The target is a type II toxin-antitoxin system PemK/MazF family toxin from bacteria.

Target sequence: MPAKPRRGEVVLVPFPFADLTATKVRPALILSSALYHRTEPDLIVAAITSHVNAHQGPTDYLLQEWQQAGLVAPSLVKVSLATLEPGLVRHRLGHLAARDLREVERKLKLALEL

Starting minibinder sequence: DEYEEILRKQSNADDLREFLKTNKIDKEAAIRLLLVALASPDYESEKYDKIEDVLMDFIEKNQ

Co-folded model of the target and the binder:
């Protein structure tokens, strides 16, 4: 089995859709820490979308280095969180630049009032 | 770009399967095609749903 992806990695996962009748793969960001991965069986992820004009709210973050993340278009990280079994990761795409990850962390704190 | 053109030219799922085999598309190129499909304005269409299914099946079979 491959090792768990680490915080800051971008992966393809079956992310839930609103209709819940079909599960498509989409890019997602691994948020869970190494401590979490050592002590819990799952991953915590945030949704990534390239449909940047559909809705962009104050807790969304537009990636600066989307190409380094392994993406093909400008993309938002949304504070739309889920837990997933590591076995559901379909492919590992890349890793956020440090600057992008710090900004996502700031957006997450904003969304959670931390 | 080139990957958007490839996807646009496919009439159905069988066309895409044939394209992938005939052009000896590797796993990395198929992943890039998938990402382009997900980024398309038409990503919710029935055509792109089928394209995504074909690409995921191909990617998983060509480990």
């Amino acid at each position: 089995m491959p090792a768990k992806p680490r915080r800051g990695e971008v992966v393809l996962v079956p992310f839930p859709f609103a209709d819940l009748t079909a599960t498509k793969v989409r890019p997602a960001l691994i948020l869970s820490s190494a401590l979490y991965h050592r002590t819990e069986p799952d991953l915590i992820v945030a949704a990534i979308t390239s449909h940047v004009n559909a809705h962009q709210g104050p807790t969304d973050y537009l990636l600066q280095e989307w190409q380094q993340a392994g993406l093909v278009a400008p993309s938002l990280v949304k504070v739309s969180l889920a837990t997933l079994e590591p076995g559901l990761v379909r492919h590992r795409l890349g890793h956020l630049a440090a600057r992008d990850l710090r900004e996502v962390e700031r957006k997450l704190k904003l969304a959670l009032e931390l | 770009d080139e990957y958007e053109e490839i996807l646009r030219k496919q009439s159905n799922a069988d066309d895409l399967r044939e394209f992938l085999k005939t052009n000896k598309i590797d796993k990395e190129a198929a992943i890039r095609l998938l990402l382009v499909a997900l980024a398309s304005p038409d990503y919710e269409s029935e055509k792109y749903d089928k394209i995504e299914d074909v690409l995921m099946d191909f990617i998983e079979k060509n480990q």

All structures and binding outcomes described here came from computation, and none was measured.

The first candidate carried K27L, in the binder's third helix. The takeaway was that predicted binding improved. Both lysine and leucine only grazed the target's H91, but the binder's C-terminal Q63 gained a hydrogen bond to the backbone of the target's R90. Removing a positive charge near that basic stretch may have helped, although the contacts at position 27 itself did not explain the gain. This candidate became the template.

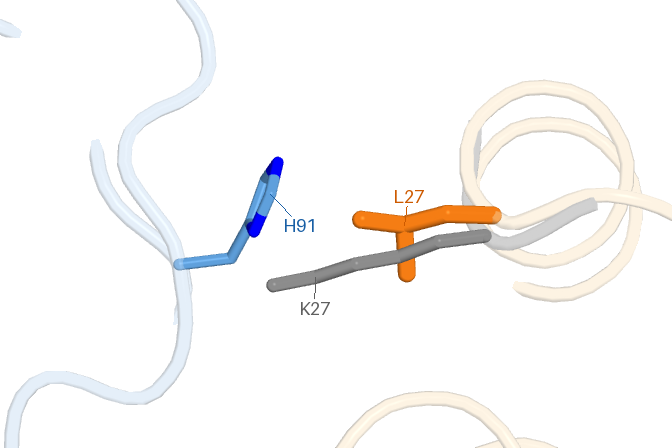
K27L is shown with the target's H91, with the old side chain in gray, the new one in orange and target residues in blue. Dashes in these pictures mark polar contacts in a single prediction; only those that persist from model to model count as bonds in the text.

The next candidate combined D1S/L38I/D49Q. In simulations of the complex, it was predicted to bind more favorably than the template. Position 1 had no lasting contact with the target either way. Like the leucine before it, I38 rested against the target's R26 and hydrogen-bonded through its backbone to H51. In the fourth helix, Q49 traded aspartate's salt bridge with the target's K24 for hydrogen bonds from its side chain and backbone, while the binder's R32 and M56 lost their packing against V72 and R90, respectively. No single change could be credited, and all three entered the template.

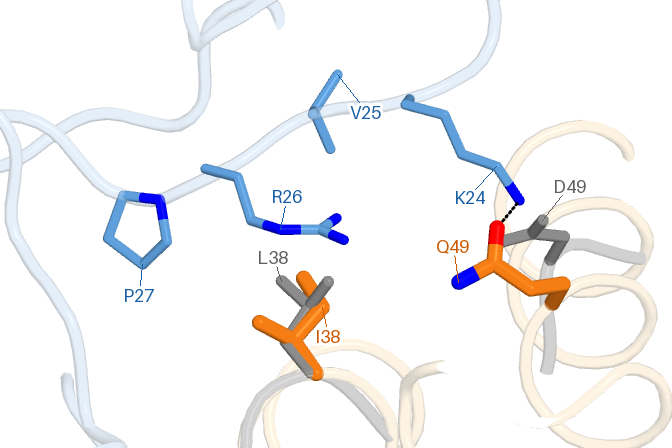
L38I and D49Q are shown with the target's K24, V25, R26 and P27.

The A39R/S40D/E52D variant was predicted to lose a great deal of affinity. It could not be placed reliably on the target, leaving only the old contacts as clues. The binder's A39 had sat lightly against the target loop residues S50, H51, V72 and A73, S40 had brushed H51, and E52 had formed a salt bridge with R26. Arginine may have been too large for the alanine's place, and the shorter aspartate may have struggled to reach R26. The template was kept.

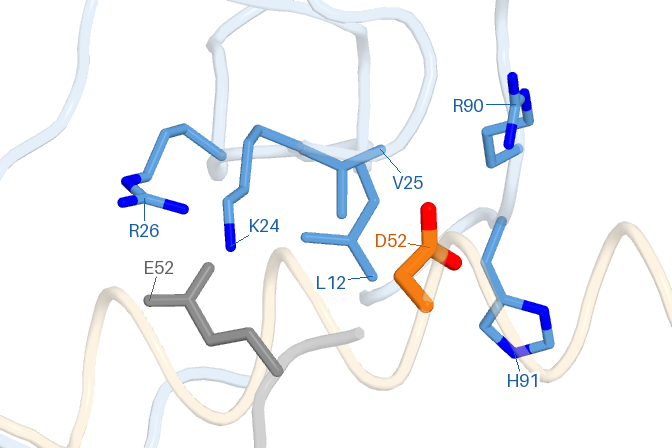
E52D is shown on the earlier design's pose, with the target's L12, K24, V25, R26, R90 and H91.

For V36A/Y43E/E52Q, the computed result was that binding deteriorated. Alanine gave up most of valine's contact with the target's V72, and glutamate, in the loop after the third helix, gave up most of tyrosine's contact with H51. Q52 found no stable partner in place of the R26 salt bridge, and the binder's Q49 lost its hydrogen bonds to K24. New contacts to the target's G70, V25 and K24 apparently did not make up for these losses, and the changes were dropped.

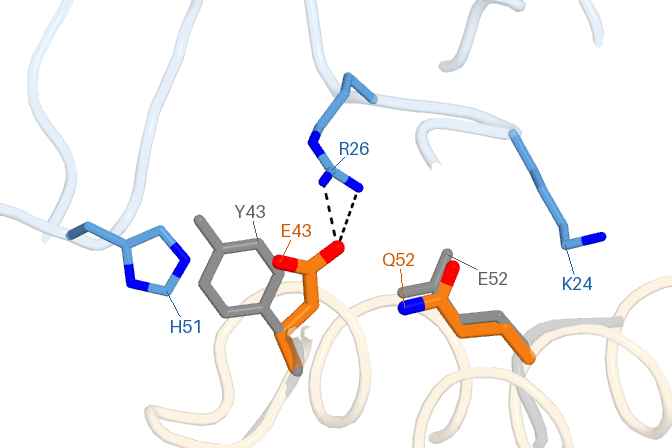
Y43E and E52Q are shown with the target's K24, R26 and H51.

When modelled with the target, L35E/I38T/A39H bound far less favorably than the template. No dependable arrangement of the complex emerged. In the template, L35 lay against the target's nonpolar V72 and L93, and I38 against R26. Putting a charge on that nonpolar patch, reducing the hydrocarbon at position 38 and enlarging position 39 were all plausible causes, which this candidate could not separate. It was set aside.

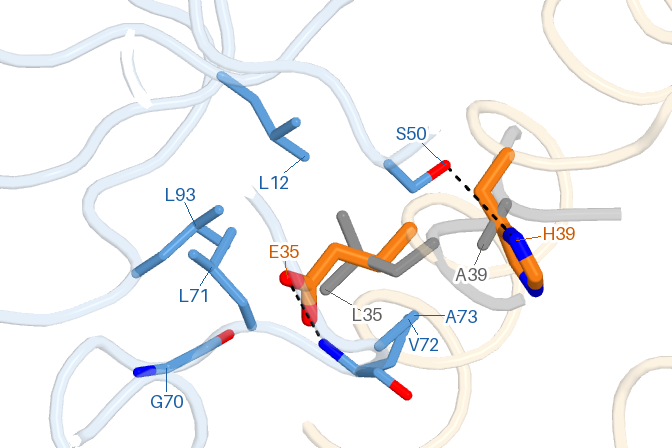
L35E and A39H are shown with the target's L12, S50, G70, L71, V72, A73 and L93.

The A39V/Q49H variant lost much of its predicted affinity. Valine pressed more closely than alanine against the target's S50, V72 and A73, but the backbone hydrogen bond from the binder's I38 to H51 disappeared. H49 leaned on the target's K24 without glutamine's hydrogen bonds, and the binder's D53 lost its salt bridge to that lysine. Even a modestly larger residue at 39 may have held the helix away from H51, though the histidine could also have been responsible. Neither change was retained.

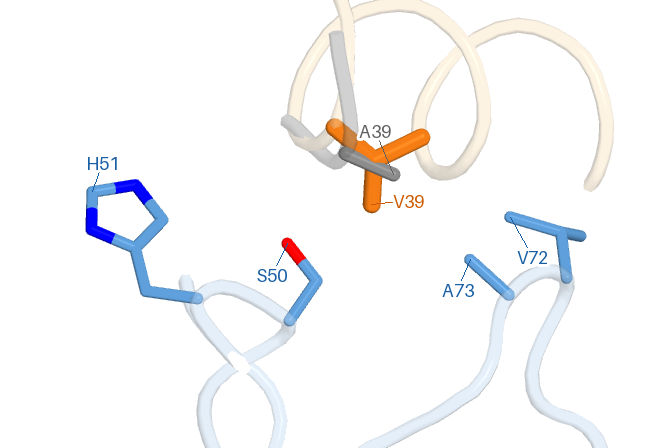
A39V is shown with the target's S50, H51, V72 and A73.

The takeaway for L34W, in the third helix, was that predicted binding deteriorated sharply. Tryptophan made firm contact with the target's L12 and V25, strand residues that leucine had scarcely reached. Around it, the interface rearranged: the binder's Y43 left H51 to hydrogen-bond with R26, R32 bonded to the backbone of G70, and E52 replaced D53 as the salt-bridge partner of K24. Q49 also lost its backbone bond to K24. The bulky indole probably reached this patch at the expense of the surrounding fit, so the template stood.

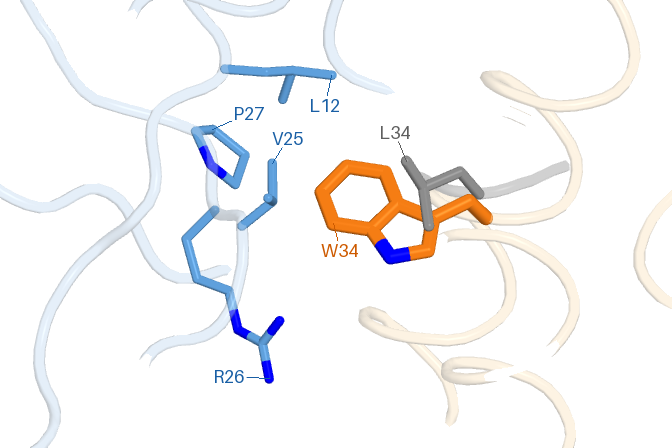
L34W is shown with the target's L12, V25, R26 and P27.

In simulations, I31V/L34F was predicted to bind more favorably than the template. V31 preserved isoleucine's contact with the target's H91, and F34 settled against L12 and V25. The binder's L27 now lay firmly against H91 and I38 extended to P27, while Y43 stayed on H51. The Q49 backbone bond and the D53 salt bridge to K24 were lost here too, suggesting that neither was essential. Phenylalanine may have suited a space too tight for tryptophan, or the smaller valine may have made room for a ring. The pair went forward together as the new template.

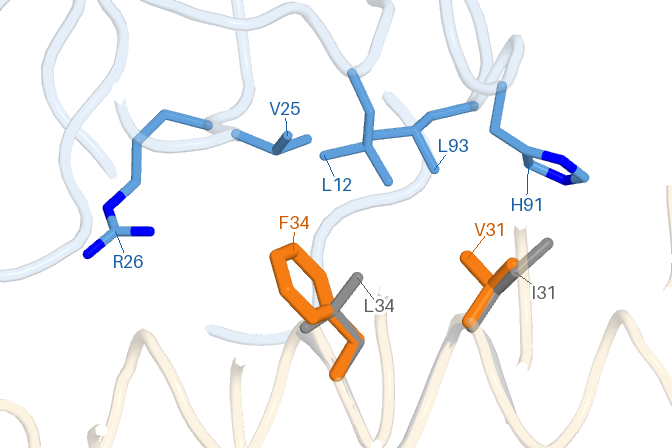
I31V and L34F are shown with the target's L12, V25, R26, H91 and L93.

The E52K variant was predicted to lose affinity. The salt bridge from the fourth helix to the target's R26 vanished, and lysine made no lasting contact in its place. The binder's I38 also came away from R26, and Q49 lost its hydrogen bond to K24. Since this change was made alone, it gave good reason to infer that a positive charge was unwelcome opposite these basic residues. E52 stayed.

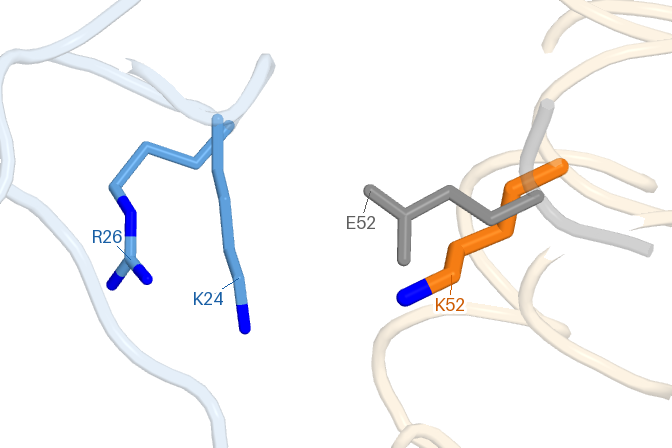
E52K is shown with the target's K24 and R26.

With L35Q/Q49M, computed binding held roughly steady. Glutamine maintained leucine's packing against the target's V72 and L93 and added a hydrogen bond to the backbone of G70. Methionine, lacking the amide of Q49, lost the hydrogen bond to K24 and only skimmed it. A neutral side chain of about leucine's size seemed acceptable at 35, although a gain at one position could have masked a loss at the other. The template did not change.

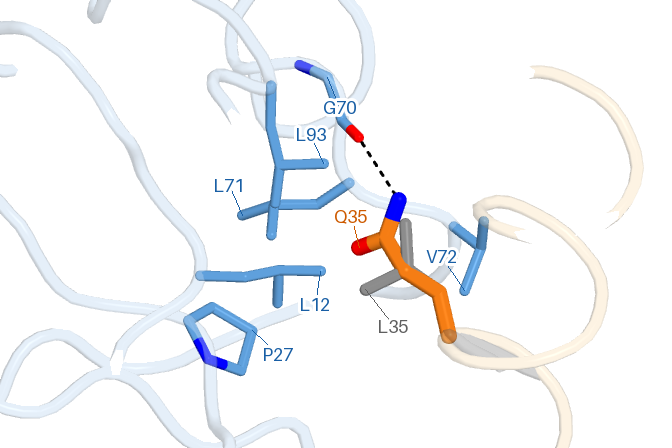
L35Q is shown with the target's L12, P27, G70, L71, V72 and L93.

In the modelled complex, R32A/E52Q bound about as favorably as the template. Position 32 had only marginal contact with the target's V72, as either arginine or alanine. Q52 replaced the salt bridge to R26 with a hydrogen bond, and the binder's Q63 gained one to H91. Glutamine had failed to engage R26 in V36A/Y43E/E52Q, so its usefulness appeared to depend on the rest of the interface. Here a negative charge at 52 seemed dispensable, but with no clear gain the template was retained.

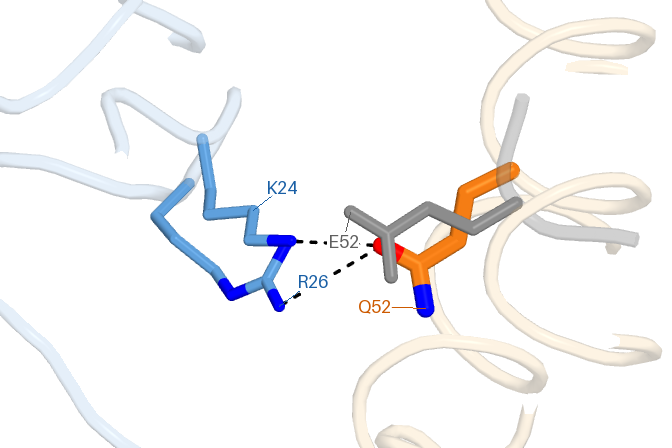
E52Q is shown with the target's K24 and R26.

The Q63W variant lost affinity in the prediction. At the binder's C-terminus, glutamine had hydrogen-bonded to the backbone of the target's R90, whereas tryptophan made only glancing contact with V89 and R90. An exposed stretch of backbone probably offered more to a flexible amide than to a large ring with little to nestle against. Q63 was kept.

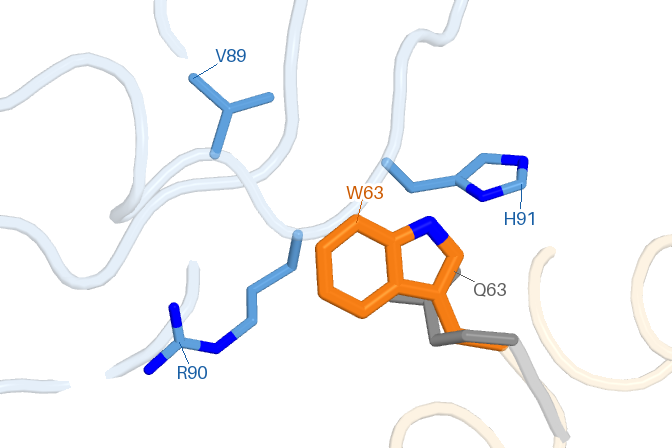
Q63W is shown with the target's V89, R90 and H91.

For E28F/A39K, the upshot was that predicted binding weakened. E28, in the third helix, had hydrogen-bonded to the target's H91, and phenylalanine contributed no regular contact instead. K39 lay against A73 alone among the loop residues that alanine had bordered. The binder's R32 gained contact with V72 and Q63 bonded to H91, but Q49 let go of K24. Either the missing E28 bond or the long, charged residue at 39 could have accounted for the decline, and both changes were discarded.

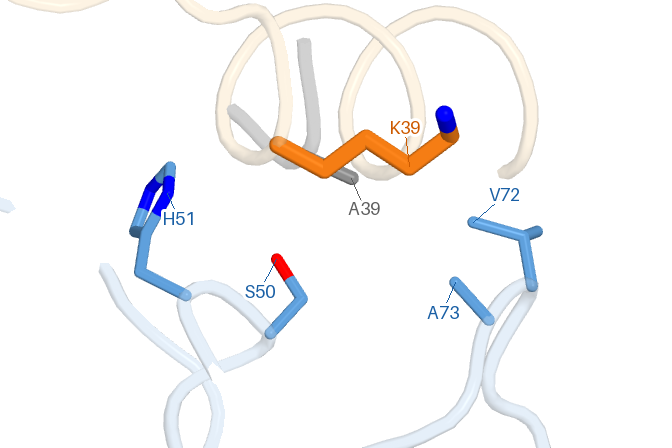
A39K is shown with the target's S50, H51, V72 and A73.

Simulations predicted that L27K/L35F/E60Q would bind much less favorably than the template. F35 spread beyond the target's V72 and L93 to L12, P27 and L71, yet the binder's V36 lost V72 and I38 lost P27, as though the ring had propped the helix up. The restored K27 still lay against H91, but reversed an earlier favorable change. In the fourth helix, Q60 exchanged the R90 salt bridge for packing and a hydrogen bond to that residue's backbone, while Q63 lost its own bond there. Crowding and a more positive binder may both have contributed, and the template remained.

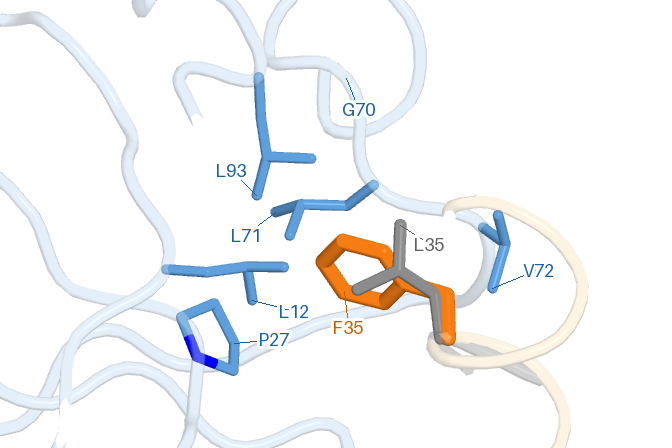
L35F is shown with the target's L12, P27, G70, L71, V72 and L93.

The R32E/L35V/E52R variant suffered a large predicted loss of affinity. Its position on the target was too uncertain for new contacts to be read. R32 had contributed little against the target's V72, but shortening L35 may have weakened the packing against V72 and L93. Arginine at 52 would have put a positive charge opposite R26, as the unfavorable lysine had. None of the changes was adopted.

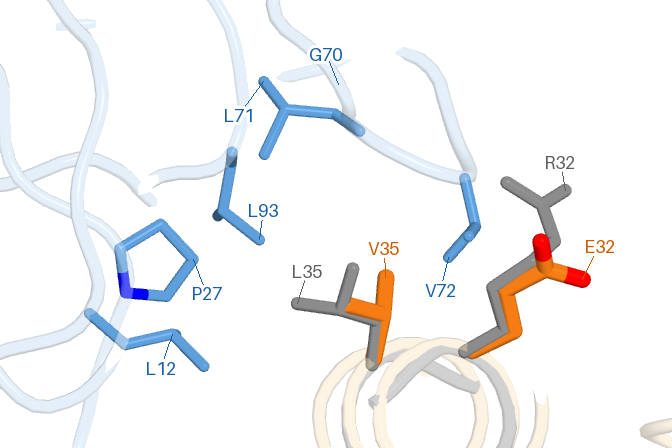
L35V and R32E are shown on the earlier design's pose, with the target's L12, P27, G70, L71, V72 and L93.

The takeaway for A39Y/Y43N/E52Y was that computed binding deteriorated severely. Y39 covered the target's S50, V72 and A73 and hydrogen-bonded to S75. Y52 abandoned the R26 salt bridge to lie against K24 and bond to the backbone of V25, while N43 left H51 and merely brushed K24. The binder's I38 lost both its contact with R26 and its backbone bond to H51. The new tyrosines seemed to gain their contacts by displacing more useful ones, and the template was kept.

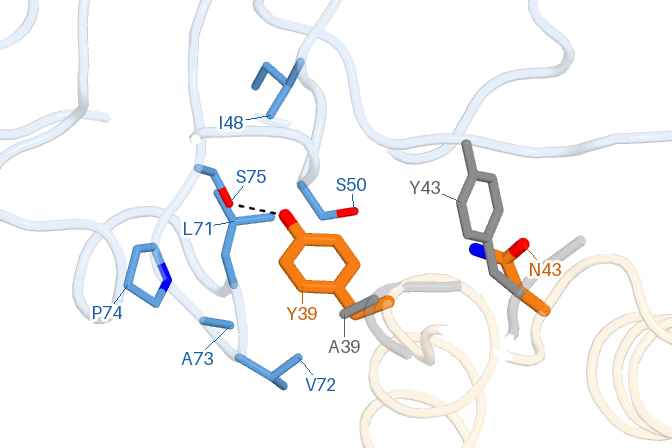
A39Y and Y43N are shown with the target's I48, S50, L71, V72, A73, P74 and S75.

The best design overall was the template carrying D1S/K27L/I31V/L34F/L38I/D49Q. It was predicted to bind far better than the starting design, with a confidently modelled interface.

Its sequence was: SEYEEILRKQSNADDLREFLKTNKIDLEAAVRLFLVAIASPDYESEKYQKIEDVLMDFIEKNQ

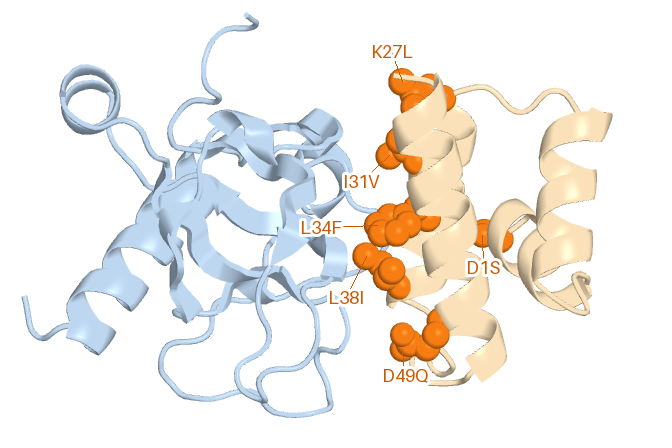
The final complex is shown with the target in pale blue, the binder in pale orange and the side chains that differ from the start as orange spheres.

The predictions favored a closely fitted, largely nonpolar face on the binder's third helix. L27 and V31 lay against the target's H91, F34 against L12 and V25, L35 against V72 and L93, V36 against V72, and I38 against R26 and P27. Size appeared to matter more than added contact: phenylalanine at 34 was favored together with V31, while tryptophan alone was strongly disfavored. Position 35 did best with leucine or similarly sized, neutral glutamine. Every candidate that enlarged A39 fared worse, although each carried other changes, so alanine was the safest choice beside the target's H51, where the I38 backbone bond and the Y43 ring also appeared worth preserving.

Around that face, the predictions favored acidic or neutral polar partners for the target's basic and histidine residues: E28 for H91, Q49 for K24, E52 or possibly glutamine for R26, E60 for R90, and Q63 for the R90 backbone. The binder's M56 added nonpolar contact with V25, and R32 seemed replaceable by alanine. The clearest things to avoid were a positive charge at 27 or 52, tryptophan at 34 or 63, and extra bulk that gained local contact while unseating its neighbors.